# Fitting a minibinder to the aromatic and charged face of an Fe2OG dioxygenase

This site on an Fe2OG dioxygenase domain-containing protein mixes phenylalanines with charged side chains and exposed backbone. A 63-residue minibinder has to cover the oily rings without stranding the polar groups around them. The structures and binding effects described here, however believable, are computed and not measured.

Target sequence: MKQLIDVFNYHEDFMSIQEANELFEYLMGIKTLTSMLEIDTETGDSFTFNFGKMIFVDKELKEQNRFPKENWGKSLEWSKHIIPLKKRIEQHTNCEFKTCVCIFYPDGNSGVDYHADKIAFGDTSIIPAISLGEERPFKLRENKSRKEIGLFLKHGSLLIMGARCQDDFEHSLPEDASFKQPRISLTFRKVDE

Starting binder sequence: MDREEIVRVVERAIDKAKEGDQPVDIDEEEFEEIVQKALDAGVETPLEALEVFERFVRNRFLN

Modelled complex:
């Protein structure tokens, strides 16, 4: 099995607690990210969608409509609340990230099955991921060996999914109803020109 | 639920999601896959069919 440090790099204290709390509170206020659609059934029950999605993008990419709402959620230009984090991640990785995908998980009934991020049109050789809010287990599975490794994604932590991560591994945020509070993930993405 | 009932529930859900900001660009092949997953799961209520639909959308549109 390839060394974990060669593919994944986890920094549990990347953001201070105060920084993480402030950014989390700001993002929780973005209604296009956190307002969940309800659908009434003909039997009188109500169903609520169990995730939210939006994307921060460079101005020029937004003007080009490069990220249609039907695939990415609403596109917003970088805000002053996220720019300092973006710059710190760019300095830390020596990479430029023109987008950040934001995913809202209302509680532990929300999660994602094993997958890889290969479906993005852009460069997926490095994906820094910030976790905010509810701390949750995260699973990594190597494709060849099927060996699983667990991480506990802490509030304000940075997980860097590095070279060949999307080729050799899948990852999952397991559903677990015991987690009652919201989580937001921020995945910074390179964009091929 | 039979296939026709599942189709109606899922179609209505897509229409409602398009009114919001949910990413739901589901093509015909994906639509048929959702319906088949609900049939295979033996869903008995519209709520159960919607759970299958939402899980598919979530996994399709999250990284």
């Amino acid at each position: 099995m390839k060394q974990l440090i060669d593919v994944f790099n986890y920094h549990e204290d990347f953001m201070s607690i105060q920084e993480a709390n402030e950014l989390f509170e700001y993002l929780m206020g973005i209604k296009t990210l956190t307002s969940m659609l309800e659908i009434d059934t003909e039997t009188g029950d109500s169903f609520t969608f169990n995730f939210g999605k939006m994307i921060f993008v460079d101005k020029e990419l937004k003007e080009q409509n490069r990220f249609p709402k039907e695939n990415w959620g609403k596109s917003l230009e970088w805000s002053k609340h996220i720019i300092p984090l973006k710059k710190r991640i760019e300095q830390h990785t020596n990479c430029e990230f023109k987008t950040c995908v934001c995913i809202f998980y209302p509680d532990g009934n929300s999660g994602v099955d094993y997958h890889a991020d290969k479906i993005a049109f852009g460069d997926t050789s490095i994906i820094p991921a910030i976790s905010l809010g509810e701390e949750r287990p995260f699973k990594l599975r190597e494709n060849k060996s099927r060996k699983e490794i667990g991480l506990f994604l802490k509030h304000g932590s940075l997980l860097i999914m590095g070279a060949r991560c999307q080729d050799d591994f899948e990852h999952s945020l397991p559903e677990d109803a015991s987690f009652k509070q919201p989580r937001i993930s921020l995945t910074f993405r390179k964009v091929d020109e | 639920m039979d296939r026709e009932e599942i189709v109606r529930v899922v179609e209505r859900a897509i229409d409602k999601a398009k009114e919001g900001d949910q990413p739901v660009d589901i093509d015909e092949e994906e639509f048929e896959e959702i319906v088949q997953k609900a049939l295979d799961a033996g869903v008995e209520t519209p709520l159960e069919a919607l759970e299958v639909f939402e899980r598919f959308v979530r996994n399709r549109f999250l990284n």

Each design is compared with the parent sequence, the best one so far. All edits are in the binder.

## Helix 3 and the aromatic patch

The first design, p.Arg58Asp in helix 3, is predicted to bind much more weakly. In the parent sequence, Arg58 lies against target Phe51, hydrogen-bonds to the Gly111 backbone and forms a salt bridge with Glu175. The variant cannot be placed reliably, but a short acid probably fails at all three jobs and may repel Glu175.

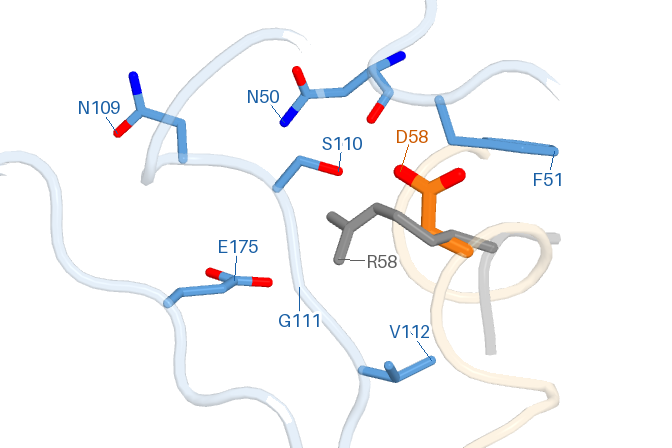
p.Arg58Asp is overlaid on the parent pose near target Phe51, Gly111 and Glu175, with the old side chain gray, the new one orange and target residues blue. The close-ups each come from a single predicted structure, whose polar contacts are dashed; the text goes by what most predictions agree on, which may be fewer bonds.

With p.Leu50Ile, also in helix 3, computed binding goes down sharply. Leu50 rests on target Phe47, while the isoleucine design has no dependable pose. Branching closer to the backbone may spoil the fit or strain the helix.

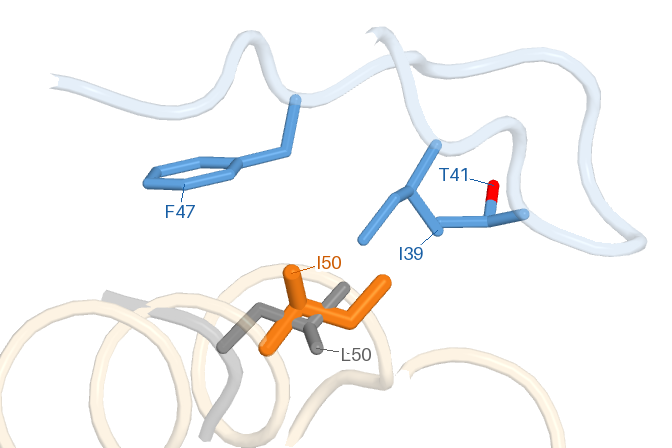
p.Leu50Ile is shown with target Ile39, Thr41 and Phe47.

The combination of p.Lys16Glu, p.Pro23Arg and p.Phe53Met is predicted to be very harmful. Lys16 in helix 1 only grazes target Leu37 and Ile39, the loop residue Pro23 fits against Phe51, Lys53 and Asn71, and Phe53 in helix 3 meets Phe49. Losing either ring could matter, but the new pose is uncertain and no single edit can be blamed. The starting sequence remains the parent.

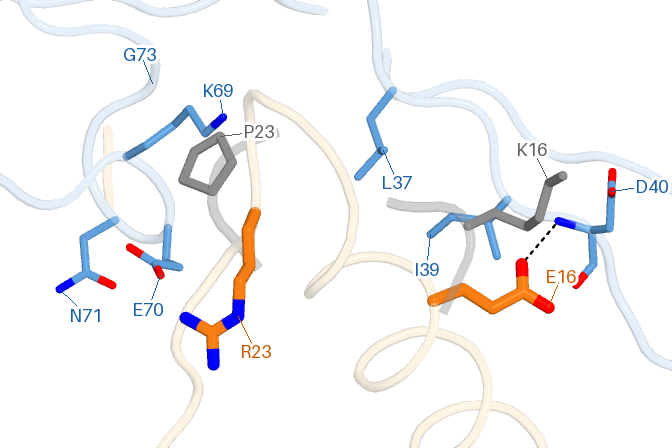
p.Pro23Arg and p.Lys16Glu appear with target residues including Leu37, Ile39, Glu70 and Asn71.

## The end of helix 1 and the adjoining loop

Predicted binding is stronger with p.Gly20Asn in helix 1. Gly20 makes a backbone hydrogen bond to target Lys69, whereas Asn20 packs against Leu37. Farther away, the backbone of binder Leu62 gains a hydrogen bond to target His115, and binder Asn63 reaches target Thr187, so a small shift of the whole binder may contribute. The edit is kept.

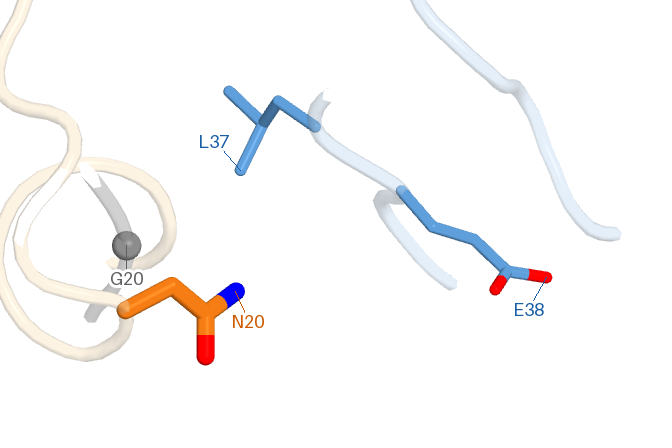
p.Gly20Asn is shown beside target Leu37 and Glu38.

The loop edit p.Val24Ser is predicted to be helpful. In the current parent, Val24 merely brushes target Phe49 and Asn71. Ser24 and binder Asp25 both pair backbone to backbone with target Glu70, restoring bonds seen in the starting design, although a few other contacts lapse. The smaller side chain may let the loop settle, and this design becomes the parent sequence.

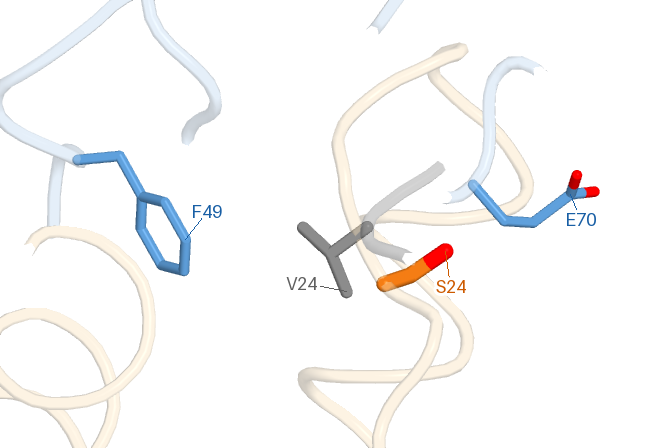
p.Val24Ser is drawn with target Phe49 and Glu70.

## The aromatic patch and its polar rim

Computed binding falls steeply with p.Ala13Val in helix 1 plus p.Leu47Val and p.Glu54Asp in helix 3. Val13 adds packing on target Ile39 and Phe49, but Val47 keeps Asp45 while losing Phe47. Asp54 touches only Phe47, giving up the glutamate's contacts with Phe49 and Asn50, including a hydrogen bond to the Asn50 backbone. Thinner coverage of the rings is a possible cause, though the edits are not separated here.

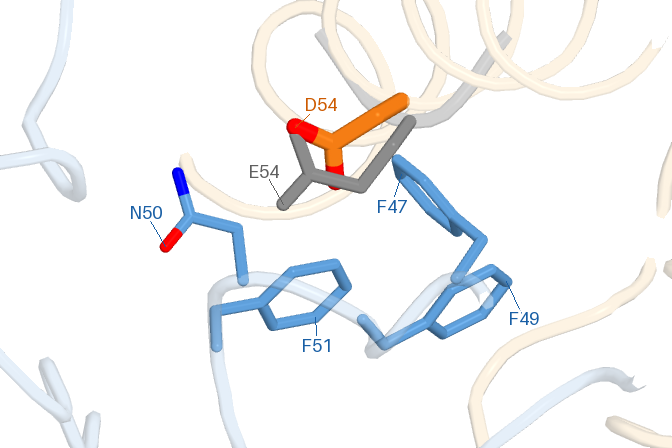
p.Glu54Asp is shown with target Phe47, Phe49, Asn50 and Phe51.

A design carrying p.Asp25Asn, p.Glu54Asn and the C-terminal p.Asn63Gln is predicted to bind more tightly. Asn25 preserves the aspartate's bonds to target Glu70 and Asn71. Asn54 still covers Phe47 and Phe49 and now hydrogen-bonds to both the side chain and backbone of Asn50, which binder Arg58 also engages. Gln63 loosens the asparagine's hold on target His115 and Arg189. Removing two negative charges, one beside Glu70, may help, but credit belongs to the set, and all three are carried forward.

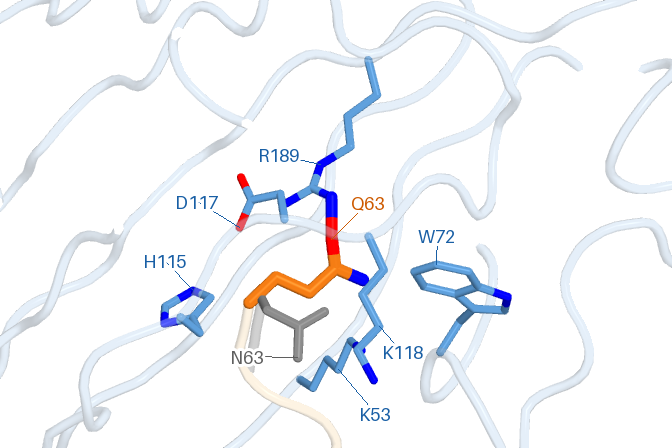
p.Asn63Gln appears near target His115, Asp117, Lys118 and Arg189.

Predicted binding is weaker after the loop edit p.Asn25Leu. Leucine retains the backbone pairing and packing with target Glu70 but loses both packing and a hydrogen bond with Asn71. Aspartate and asparagine each make that bond, which suggests a preference for a small polar side chain.

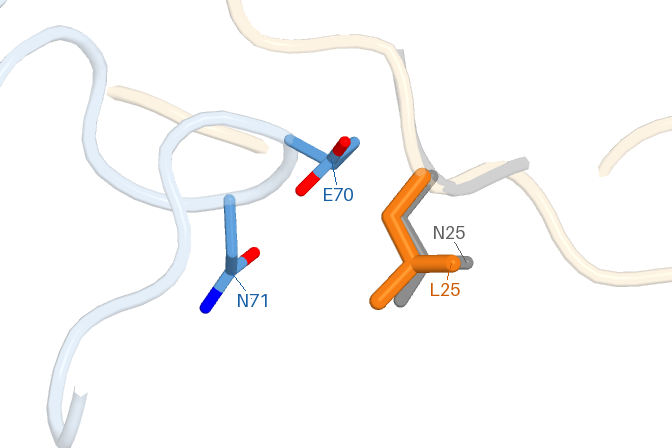
p.Asn25Leu is shown beside target Glu70 and Asn71.

In helix 3, p.Arg55Leu is predicted to bind far more weakly. Arg55 forms a salt bridge with target Glu175, which leucine cannot do. No convincing pose emerges, so loss of that charge pair is a likely explanation only.

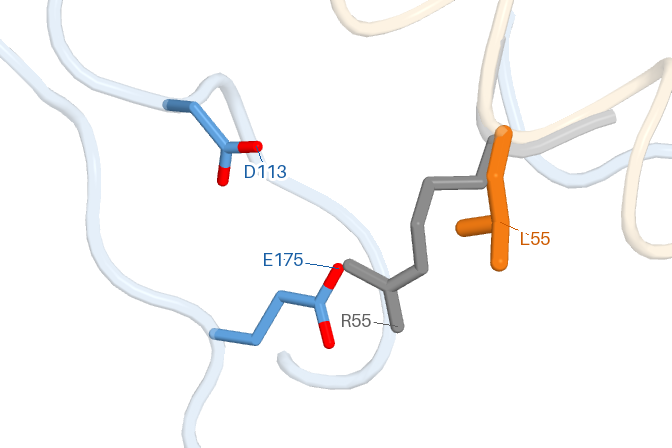
p.Arg55Leu is overlaid on the parent pose near target Asp113 and Glu175.

Together, p.Arg12Tyr, p.Leu47Val and p.Arg60Lys are predicted to be harmless, with no clear gain. In helix 1, Tyr12 trades the arginine's hydrogen bond to the target Asp40 backbone for packing on Ile39. In helix 3, Val47 draws back from target Thr41, Asp45 and Phe47, and neither residue at position 60 holds a lasting contact. Small effects may cancel, and the parent sequence stands.

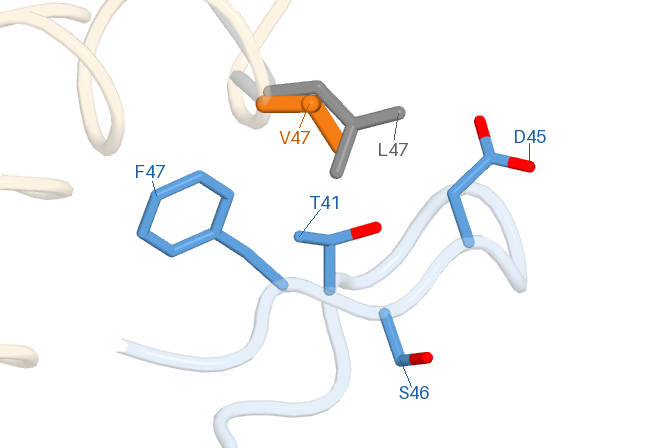
p.Leu47Val is drawn with target Thr41, Asp45, Ser46 and Phe47.

## Both helices against the phenylalanines

Computed binding goes up with p.Ala17Leu in helix 1. Alanine scarcely reaches target Leu37, whereas leucine extends onto Phe49 and Phe51, probably burying more aromatic surface. Binder Lys16 and Gln22 gain hydrogen bonds to the target backbone at Glu38 and Thr32 respectively, while binder Asn54 loses its bond to the Asn50 backbone. Leu17 joins the parent sequence.

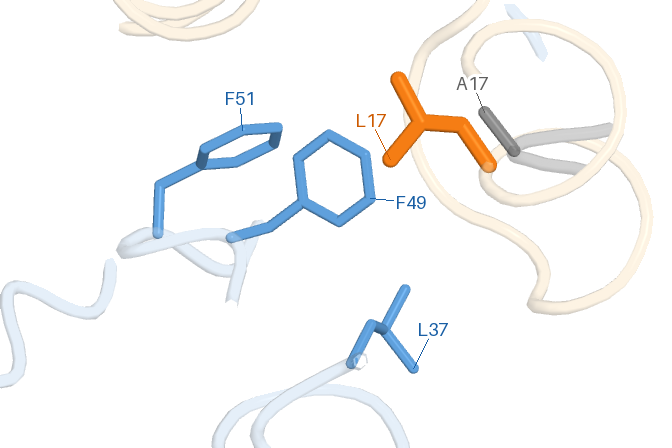
p.Ala17Leu is shown with target Leu37, Phe49 and Phe51.

The helix 3 edit p.Asn54Val is predicted to be harmful. Valine keeps target Phe47 and Phe49 and adds Phe51, but cannot hydrogen-bond to Asn50. That bond seems worth more than the extra packing: the glutamate and asparagine designs both bond to Asn50, and the aspartate design does not.

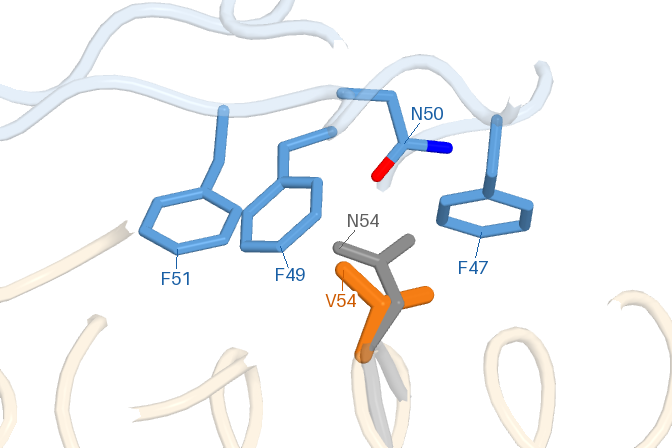
p.Asn54Val appears among target Phe47, Phe49, Asn50 and Phe51.

On its own, p.Leu47Val leaves predicted binding about the same and is not retained. Firm packing on target Asp45 and Phe47 becomes glancing contact, apparently at little cost. This points to p.Ala13Val or p.Glu54Asp in the earlier large drop, although the parent has since changed.

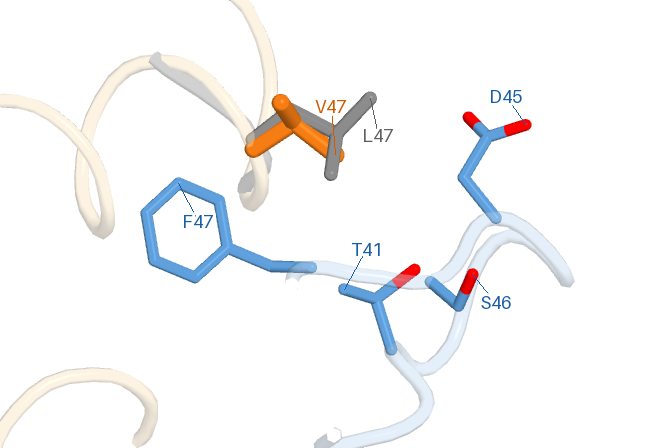
The single edit p.Leu47Val is shown with target Thr41, Asp45, Ser46 and Phe47.

## The pocket around binder Leu62

Predicted binding is far weaker with p.Ala13Leu, p.Pro23Lys and p.Leu62Phe. In the parent, Ala13 sits against target Phe49, Pro23 against Lys53 and Asn71, and the loop residue Leu62 among Phe51, Lys53, Ile103 and Val112. Crowding, or a new positive charge near Lys53, could be responsible, but the pose is too uncertain to tell.

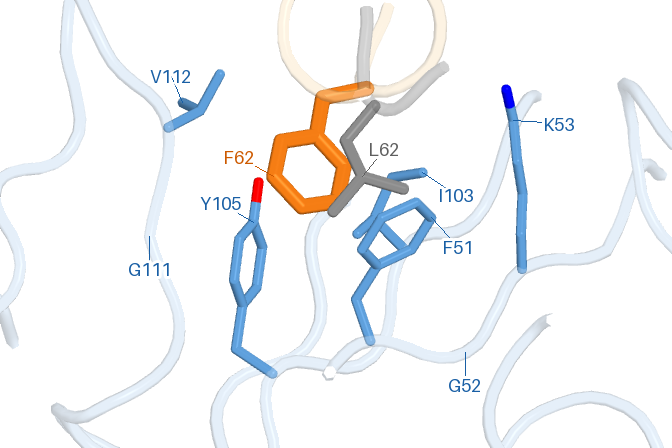
p.Leu62Phe is shown with target residues including Phe51, Lys53, Ile103 and Val112.

The design with p.Leu62Trp is predicted to bind more weakly. Tryptophan keeps target Phe51, Lys53 and Ile103 and hydrogen-bonds to the Gly52 backbone, but loses Val112, while binder Leu17 leaves target Phe49. The large ring may unseat the binder, which would also fit the result for the Phe62 combination.

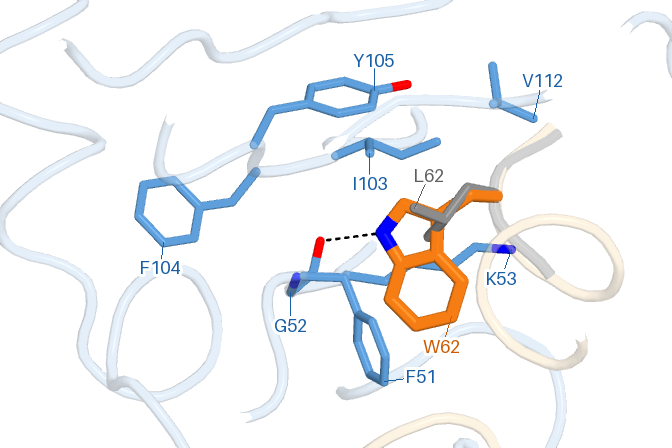
p.Leu62Trp is drawn with target residues including Phe51, Gly52, Ile103 and Val112.

## What the target favors

The best design carries p.Ala17Leu, p.Gly20Asn, p.Val24Ser, p.Asp25Asn, p.Glu54Asn and p.Asn63Gln. It is predicted to bind much more tightly than the start, with a confidently modelled interface.

Best binder sequence: MDREEIVRVVERAIDKLKENDQPSNIDEEEFEEIVQKALDAGVETPLEALEVFNRFVRNRFLQ

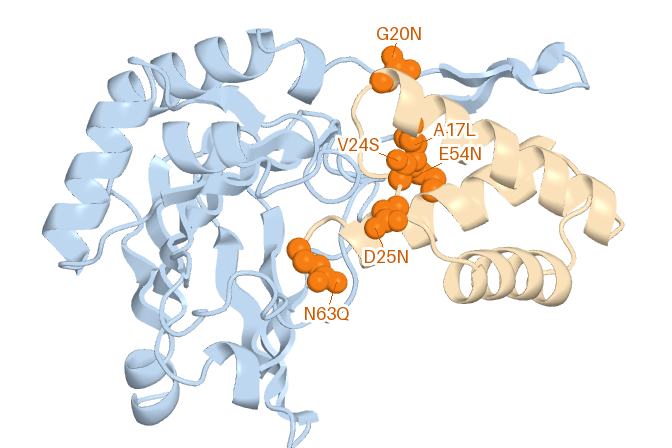
The whole complex shows the target in pale blue, the binder in pale orange and side chains changed from the start as orange spheres.

The predictions favor covering target Phe47, Phe49 and Phe51 with closely fitted side chains, notably leucines at binder positions 17, 50 and 62. Position 47 tolerates valine. Around this core, they favor binder Arg55 and Arg58 facing target Glu175, and a hydrogen-bonding residue such as Asn54 facing target Asn50. In and beside the loop, they favor binder Asn20 against target Leu37, and Ser24 and Asn25 along target Glu70 and Asn71.

They argue against an acid at binder position 58, hydrophobic replacements at 25, 54 or 55, isoleucine at 50 and large aromatics at 62. Keeping Ala13, Pro23 and Phe53 also looks prudent, though the evidence for those comes only from combined edits.